Designing a minibinder for a DUF995 domain-containing protein

The target is a DUF995 domain-containing protein from unclassified Hydrogenophilales.

Target sequence: MKRLIMFCLLAISGSAWAASPLTTDQVKALIAGNSAAGFADALGKNYTAYYSPDGRLIQLLEGKPRRVGTWKITEDAQFCTKFPSESERCTKVVPAENGEYQRVKDDGMVTNTWKKFTKGNAYKY

Starting binder: MSEDFELTPEELENARNFVEALKEKRPELYEKVIKKVGGDEKKAYELGYAFTQDDPEDHEKGFELLKKFIEENQ

Structure prediction before any mutation:
Amino acid sequence: MKRLIMFCLLAISGSAWAASPLTTDQVKALIAGNSAAGFADALGKNYTAYYSPDGRLIQLLEGKPRRVGTWKITEDAQFCTKFPSESERCTKVVPAENGEYQRVKDDGMVTNTWKKFTKGNAYKY
Amino acid sequence: MSEDFELTPEELENARNFVEALKEKRPELYEKVIKKVGGDEKKAYELGYAFTQDDPEDHEKGFELLKKFIEENQ
Repeated sequence: MKRLIMFCLLAISGSAWAASPLTTDQVKALIAGNSAAGFADALGKNYTAYYSPDGRLIQLLEGKPRRVGTWKITEDAQFCTKFPSESERCTKVVPAENGEYQRVKDDGMVTNTWKKFTKGNAYKY
Repeated sequence: MSEDFELTPEELENARNFVEALKEKRPELYEKVIKKVGGDEKKAYELGYAFTQDDPEDHEKGFELLKKFIEENQ
């Protein structure tokens, strides 16, 4: 009985306050027509990307050839990307520390951290 | 500073093969795609590129993903 009480007290510490996800309009304002410098958290690699206003994207992952895909934002504010031969990947976008943003899956896993946005196409390749 | 980017000739060839197969095998879906891009066949290739498959025998997988993408983006 005493162990359950201790565990319950630890569970109520409220450490899970997350920032509210961005709305559809906020994600669009952040992404559309802009370039990002980001970090692919699952791979431990930096990348750059450009998100064209017409829903295409180009990504240059460190050490890999460029790749082209599409993006969209759903009515429930999910940012979705699709590359050839891959499944579509949809995530919420949440504010993080230092003016950064994170792509977060439904299970809470962070897949990408956007560190800096630049207006326009900064892609050189 | 370019505001857009182009597919390479190889990427465009892959996109063309995929979209031409879409036009032949799934003409109703092709019509939705061409309508979405305002009748511009080059833009249909550019949109379709993201749904190409490594193996052309798997084109139907790409068609279903493209269908879902179009329907969710309406």

Every structure and binding effect described here is a computed prediction, and none has been measured.

What happens when N73F changes the loop at the binder's C-terminus? The design ranks far higher. The asparagine touches only target K72, whereas the phenylalanine lies against target D54, G55, W71 and K72. Nearby, binder F69 gains contact with target G55 and binder E72 with target K72. A broad, nonpolar ring probably covers a surface that the small amide leaves exposed. This design becomes the parent, the running best on which further mutations are made.

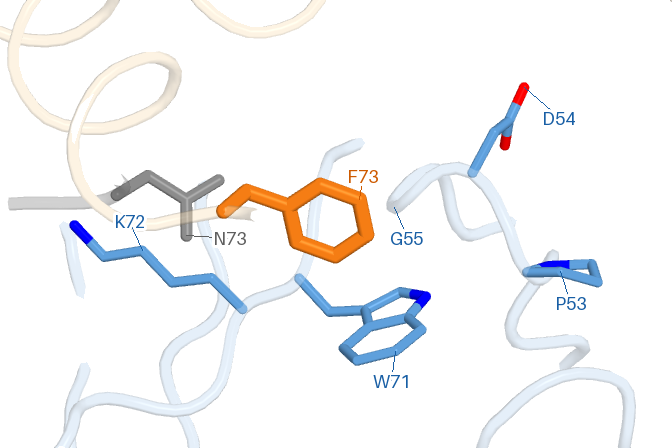
N73F beside target D54, G55, W71 and K72, with the old side chain gray, the new one orange and target residues blue. These views use one predicted model apiece and draw its polar contacts as dashes; the text counts only contacts that most of the models share.

How does F73H, which exchanges one ring for another, compare? Its predicted effect is strongly negative. Histidine keeps target K72 but loses D54, G55 and W71, much like the original asparagine. A smaller, more polar ring seems a poor substitute for phenylalanine here, and F73 stays.

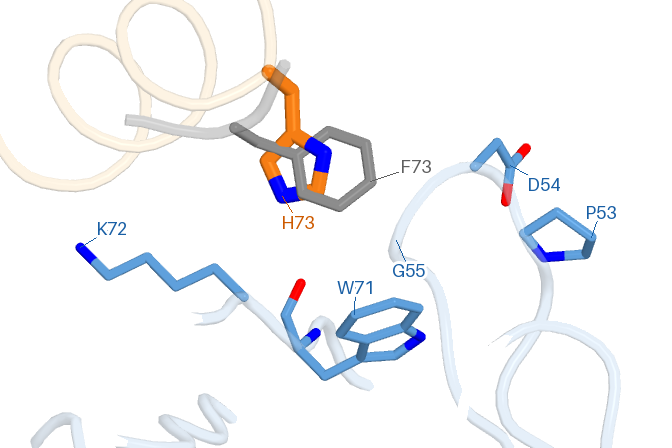
F73H with target D54, G55, W71 and K72.

What does E46F do in the binder's third helix? The ranking is essentially unchanged. The glutamate rests against target R56 and forms a salt bridge with it; phenylalanine gives up the bridge but touches both R56 and V68. Elsewhere, binder D54 loses a backbone hydrogen bond to target S85, and binder L65 leaves target K82. Gains and losses may cancel, and the mutation is not kept.

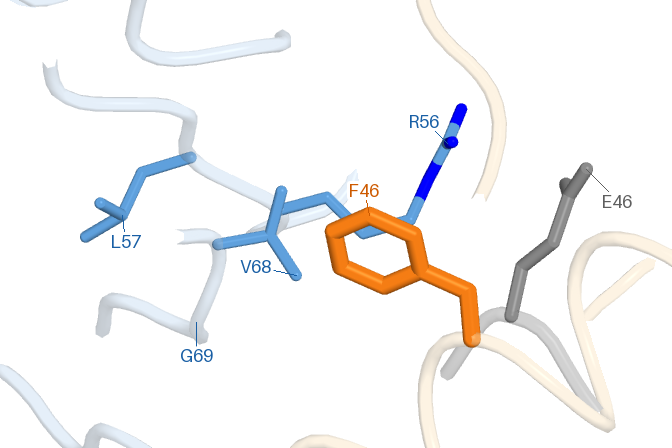
E46F near target R56 and V68.

How does the binder fare with E6S+L65E+F69V, spanning its N-terminal loop and fourth helix? It ranks far lower, with no reliably predicted binding arrangement. In the parent, E6 makes a backbone hydrogen bond to target R66, L65 touches target K82, and F69 covers target G55, T70 and K72. Shrinking one hydrophobic side chain and charging another could undermine the fourth helix's fit, but this step cannot separate the three mutations. All are dropped.

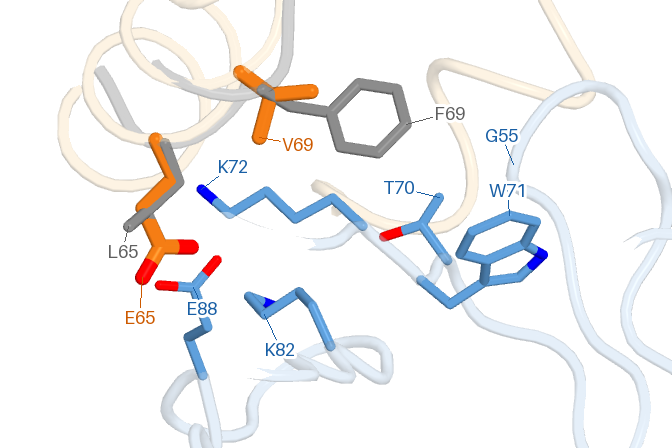
F69V and L65E, laid onto the parent's pose, near target G55, T70, K72 and K82.

What follows from A50V in the third helix? The predicted effect is negative. Alanine sits against target G69 and T70 and makes a backbone hydrogen bond to K82. Valine touches more of the target, adding V68, K82 and F83, but that bond disappears. So do backbone hydrogen bonds from binder F5 to target R56 and from binder T52 and D54 to target S85. The branched side chain may hold the helix away from the target's strands, so extra contact need not mean a better fit. A50 remains.

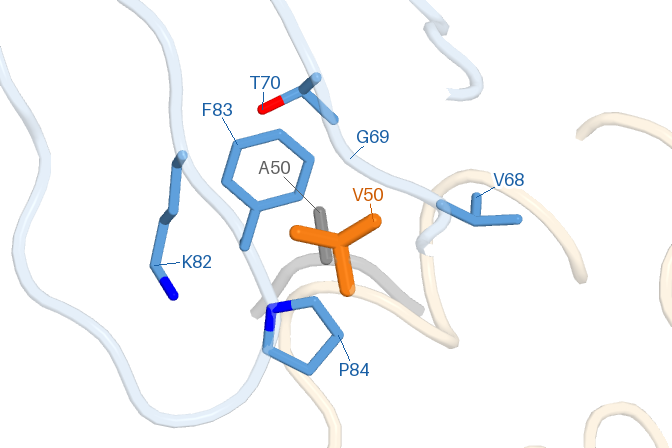
A50V among target V68, G69, T70, K82 and F83.

Where does E72Q, in the fourth helix, leave the design? It ranks below the parent. The side chain still lies along target K72, but a neutral hydrogen bond replaces the salt bridge. Binder F69 also loses target G55, and binder F73 loses target W71 and K72. The charge pair may help seat both rings, and the parent keeps its glutamate.

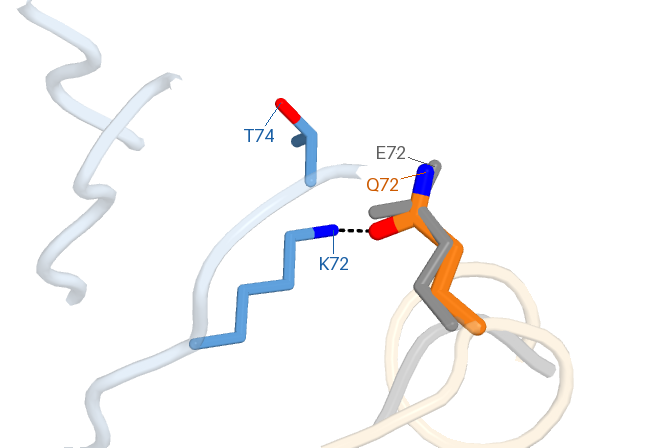
E72Q beside target K72 and T74.

What is the result of A50K+L65Q+F69V, across the third and fourth helices? The ranking falls sharply, and the model cannot place the binder with confidence. A long lysine replaces the alanine nestled against target G69 and T70, while the hydrophobic residues that meet target K82, G55, T70 and K72 become polar or smaller. Crowding and lost packing are both plausible, with no single mutation isolated. The parent is unchanged.

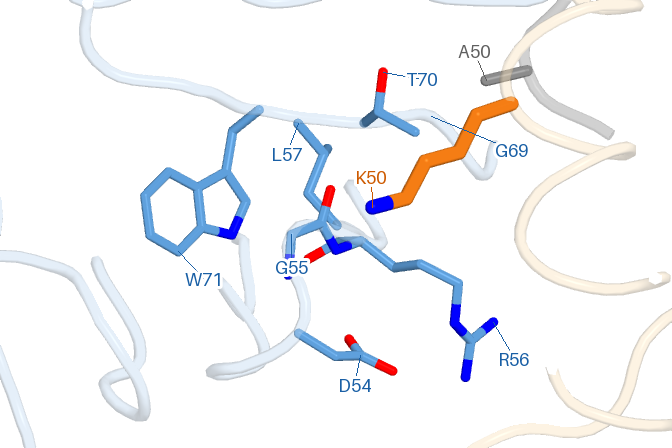
A50K, laid onto the parent's pose, near target R56, G69 and T70.

How does F73L perform in the C-terminal loop? It ranks lower. Leucine only grazes target K72, giving up D54, G55 and W71. Binder F69 loses target G55, and binder E72 comes near the similarly charged target E88. Leucine costs less than histidine does, which suggests that nonpolar character helps but that the broad, flat shape matters too. F73 is retained.

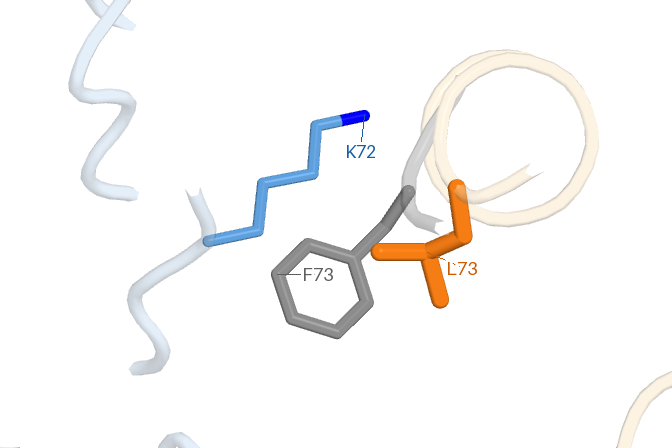
F73L beside target K72, with the old binder laid onto the new pose.

What about T52I+H59F+F73Q, in two loops and the fourth helix? The predicted effect is large and negative. Isoleucine loses the bond between the backbones of binder T52 and target S85, while position 59 has no lasting target contact before or after. Glutamine at 73 merely brushes target K72, and binder F69 again loses G55. This resembles the other replacements of F73, though the accompanying mutations may contribute. None is carried forward.

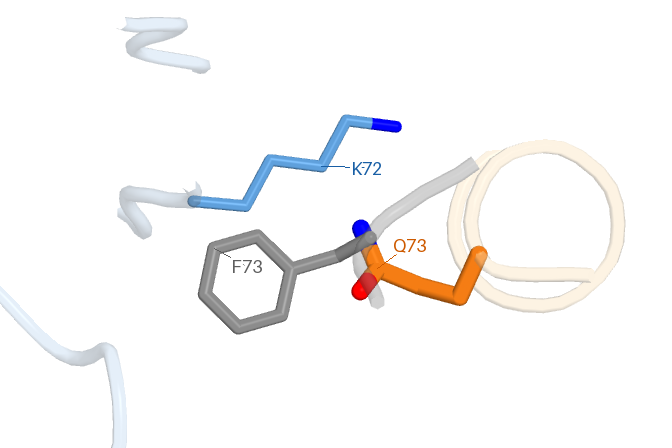
F73Q beside target K72, with the old binder laid onto the new pose.

What does F69M do in the fourth helix? The design ranks far lower and has no dependable predicted placement. Methionine is hydrophobic, but its flexible chain may not reproduce the rigid face that phenylalanine presents to target G55, T70 and K72. This single mutation also makes F69V a plausible contributor to the earlier combined losses. F69 stays.

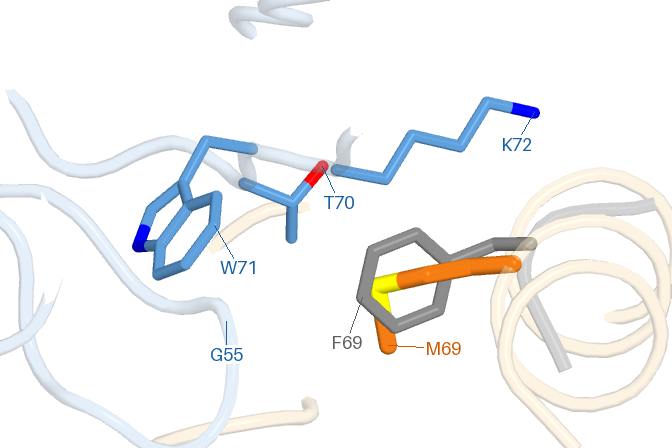
F69M with target G55, T70, W71 and K72.

How does Y49R affect the third helix's fit? Its predicted effect is strongly negative, leaving the binder's position uncertain. Tyrosine lies against target V68 and P84, both nonpolar. Arginine brings a charge that neither can complement, probably a poor exchange for an aromatic surface. The mutation is discarded.

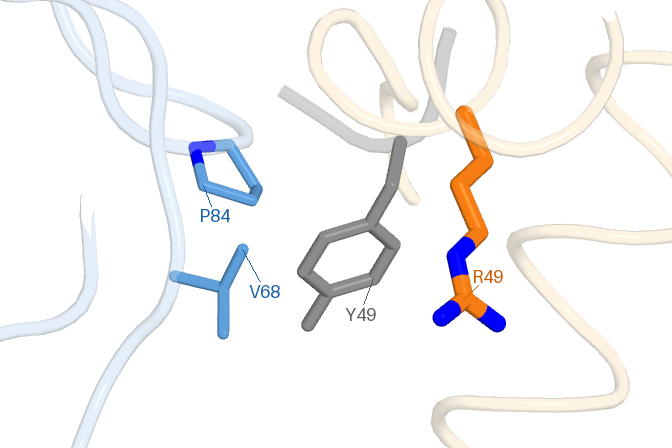
Y49R, laid onto the parent's pose, near target V68 and P84.

What comes of E6D, which shortens an acidic side chain in the N-terminal loop? The design ranks higher. Both residues make the same backbone hydrogen bond to target R66. Elsewhere, binder K43 and L47 come to rest against target R56, and binder Q74 gains a backbone hydrogen bond to target K28. Backbone bonds from binder F5 to target R56 and from binder T52 and D54 to target S85 are lost. These mixed shifts do not clearly explain the gain. The variant is the new parent.

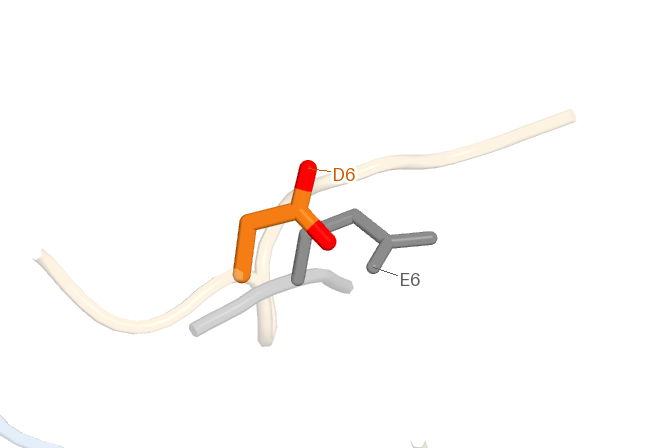
E6D, with no target residue close enough to be drawn.

And D54E, which lengthens an acidic side chain in the binder's loop after the third helix? It ranks far lower. The aspartate's hydrogen bond to target S85 gives way to one involving backbone. Binder K43 and L47 lose their packing against target R56, although an unfavorable charge pairing between K43 and R56 goes too. With the charge at position 54 unchanged, reach and geometry are the likely issue. The aspartate is kept.

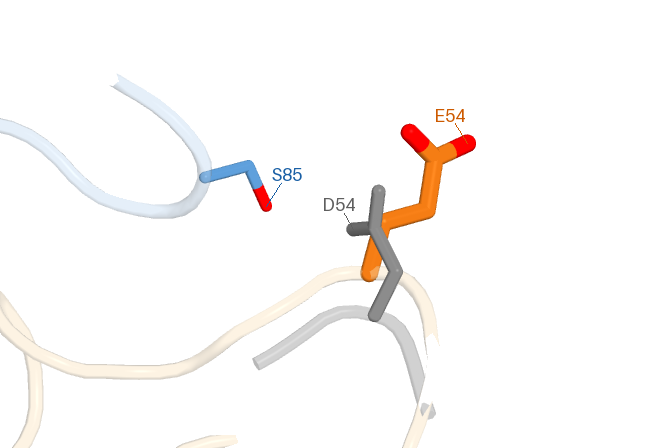
Binder D54E beside target S85.

How does E46I+F51Y+T52V, in and just after the third helix, compare with the parent? The predicted effect is positive. Isoleucine stays against target R56 without the salt bridge. Tyrosine preserves phenylalanine's contacts with target T70 and K82 and adds a hydrogen bond to T70. Position 52 is marginal either way: threonine skims target P84 and S85, and valine only S85. The new hydrogen bond is an appealing explanation, but no variant tests it alone. All three mutations enter the parent.

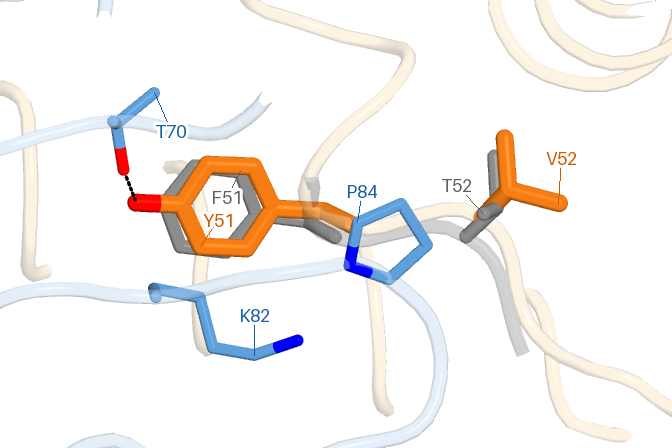
F51Y and T52V near target T70, K82 and P84.

What happens with F5H+I46N+L47A, in the N-terminal loop and third helix? The variant ranks far lower, and no trustworthy complex is predicted. The parent's F5 reaches target Y50, R56, L57, I58 and V68, while I46 and L47 both lean on target R56. Each replacement is more polar or smaller, so together they probably strip hydrophobic cover from this patch. Their individual shares are unknown, and the set is dropped.

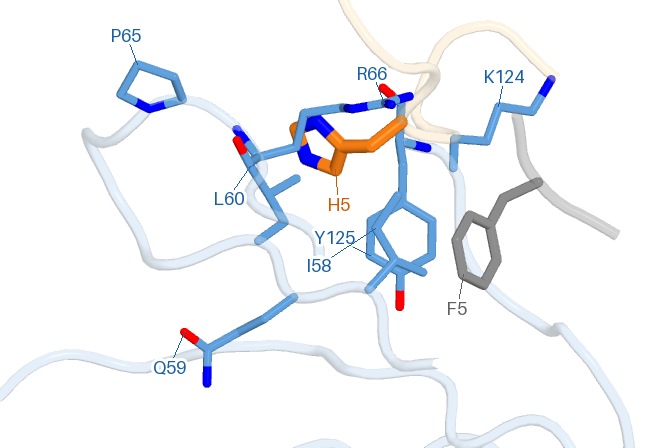
F5H, laid onto the parent's pose, near target I58, L60 and R66.

What is the effect of L7Y in the N-terminal loop? The ranking drops steeply, with no settled prediction of where the binder sits. Leucine meets target V68, a pairing of two compact nonpolar side chains. Tyrosine may be too bulky for that space or may disturb the loop carrying binder F5. L7 remains.

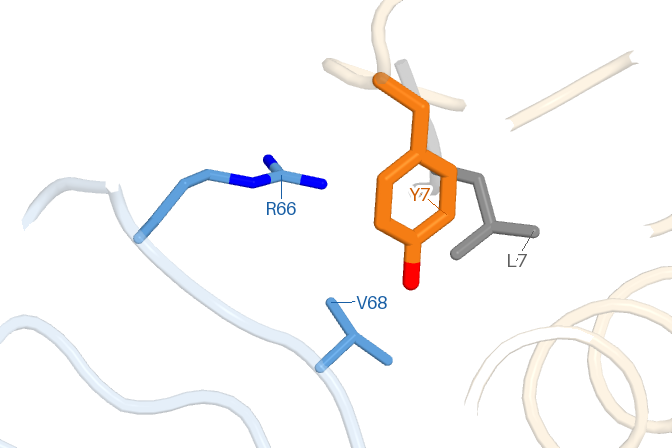
L7Y, laid onto the parent's pose, near target R66 and V68.

How does K36E, a charge reversal in the second helix, turn out? The predicted effect is strongly negative, and the binder cannot be positioned reliably. Lysine has only a glancing contact with target D54. Glutamate could repel that aspartate or upset the binder's own fold, but so faint a contact does not account for so large a loss. K36 is retained.

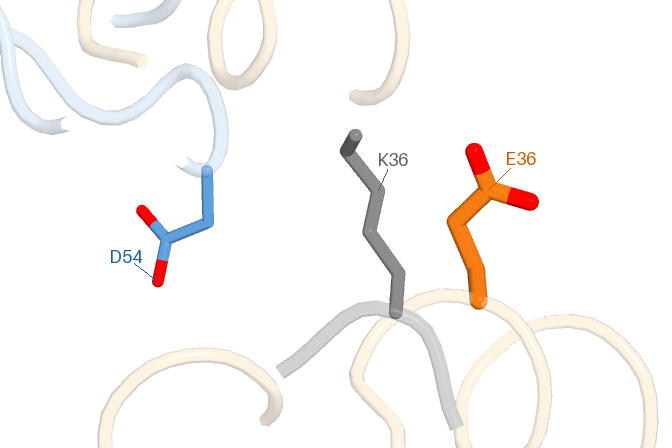
K36E, laid onto the parent's pose, near target D54.

What does Y49R do in the current parent, with its altered third helix? It again ranks far lower, without a credible predicted complex. Tyrosine still lies against target V68 and P84 in this parent. The same result in two backgrounds strengthens the inference that this nonpolar patch suits a ring better than a charged chain. Y49 stays.

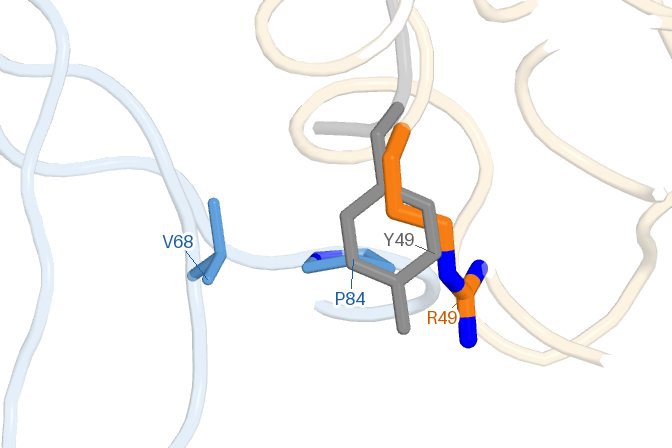
Y49R, laid onto the current parent's pose, beside target V68 and P84.

The best design overall carries E6D+E46I+F51Y+T52V+N73F. It ranks far higher than the starting binder, and its interface is predicted with confidence.

Final binder: MSEDFDLTPEELENARNFVEALKEKRPELYEKVIKKVGGDEKKAYILGYAYVQDDPEDHEKGFELLKKFIEEFQ

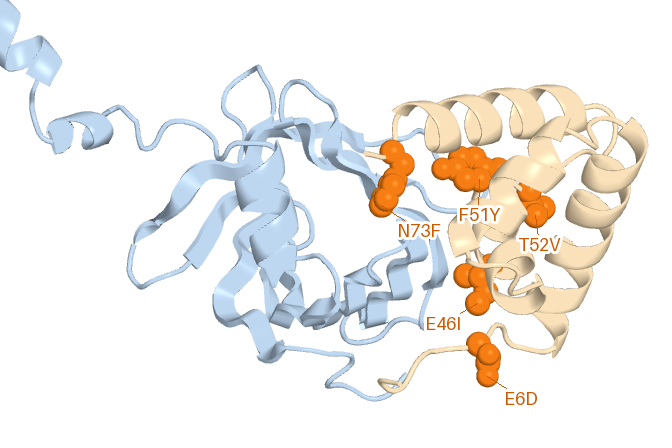
The whole final complex, with the target pale blue, the binder pale orange and side chains that differ from the start as orange spheres.

For this target, the predictions favor aromatic side chains spread across its strands. Binder F69 and F73 cover the surface around target G55 and K72, and binder Y49 covers target V68 and P84. Binder F5 and L7 also meet target V68, while binder I46 and L47 meet target R56, though only L7 among these four is tested alone in its final form. Position 50 does best small, as alanine against target G69 and T70.

The favored polar residues are glutamate at binder 72, paired with target K72, aspartate at binder 54, bonded to target S85, and aspartate at binder 6. Binder Y51, bonded to target T70, belongs to a favorable combination, whereas a salt bridge from position 46 appears dispensable. The predictions argue against replacing the rings at 49, 69 and 73 with polar or flexible side chains, adding bulk at 7 or 50, lengthening 54, neutralizing 72 or reversing the charge at 36.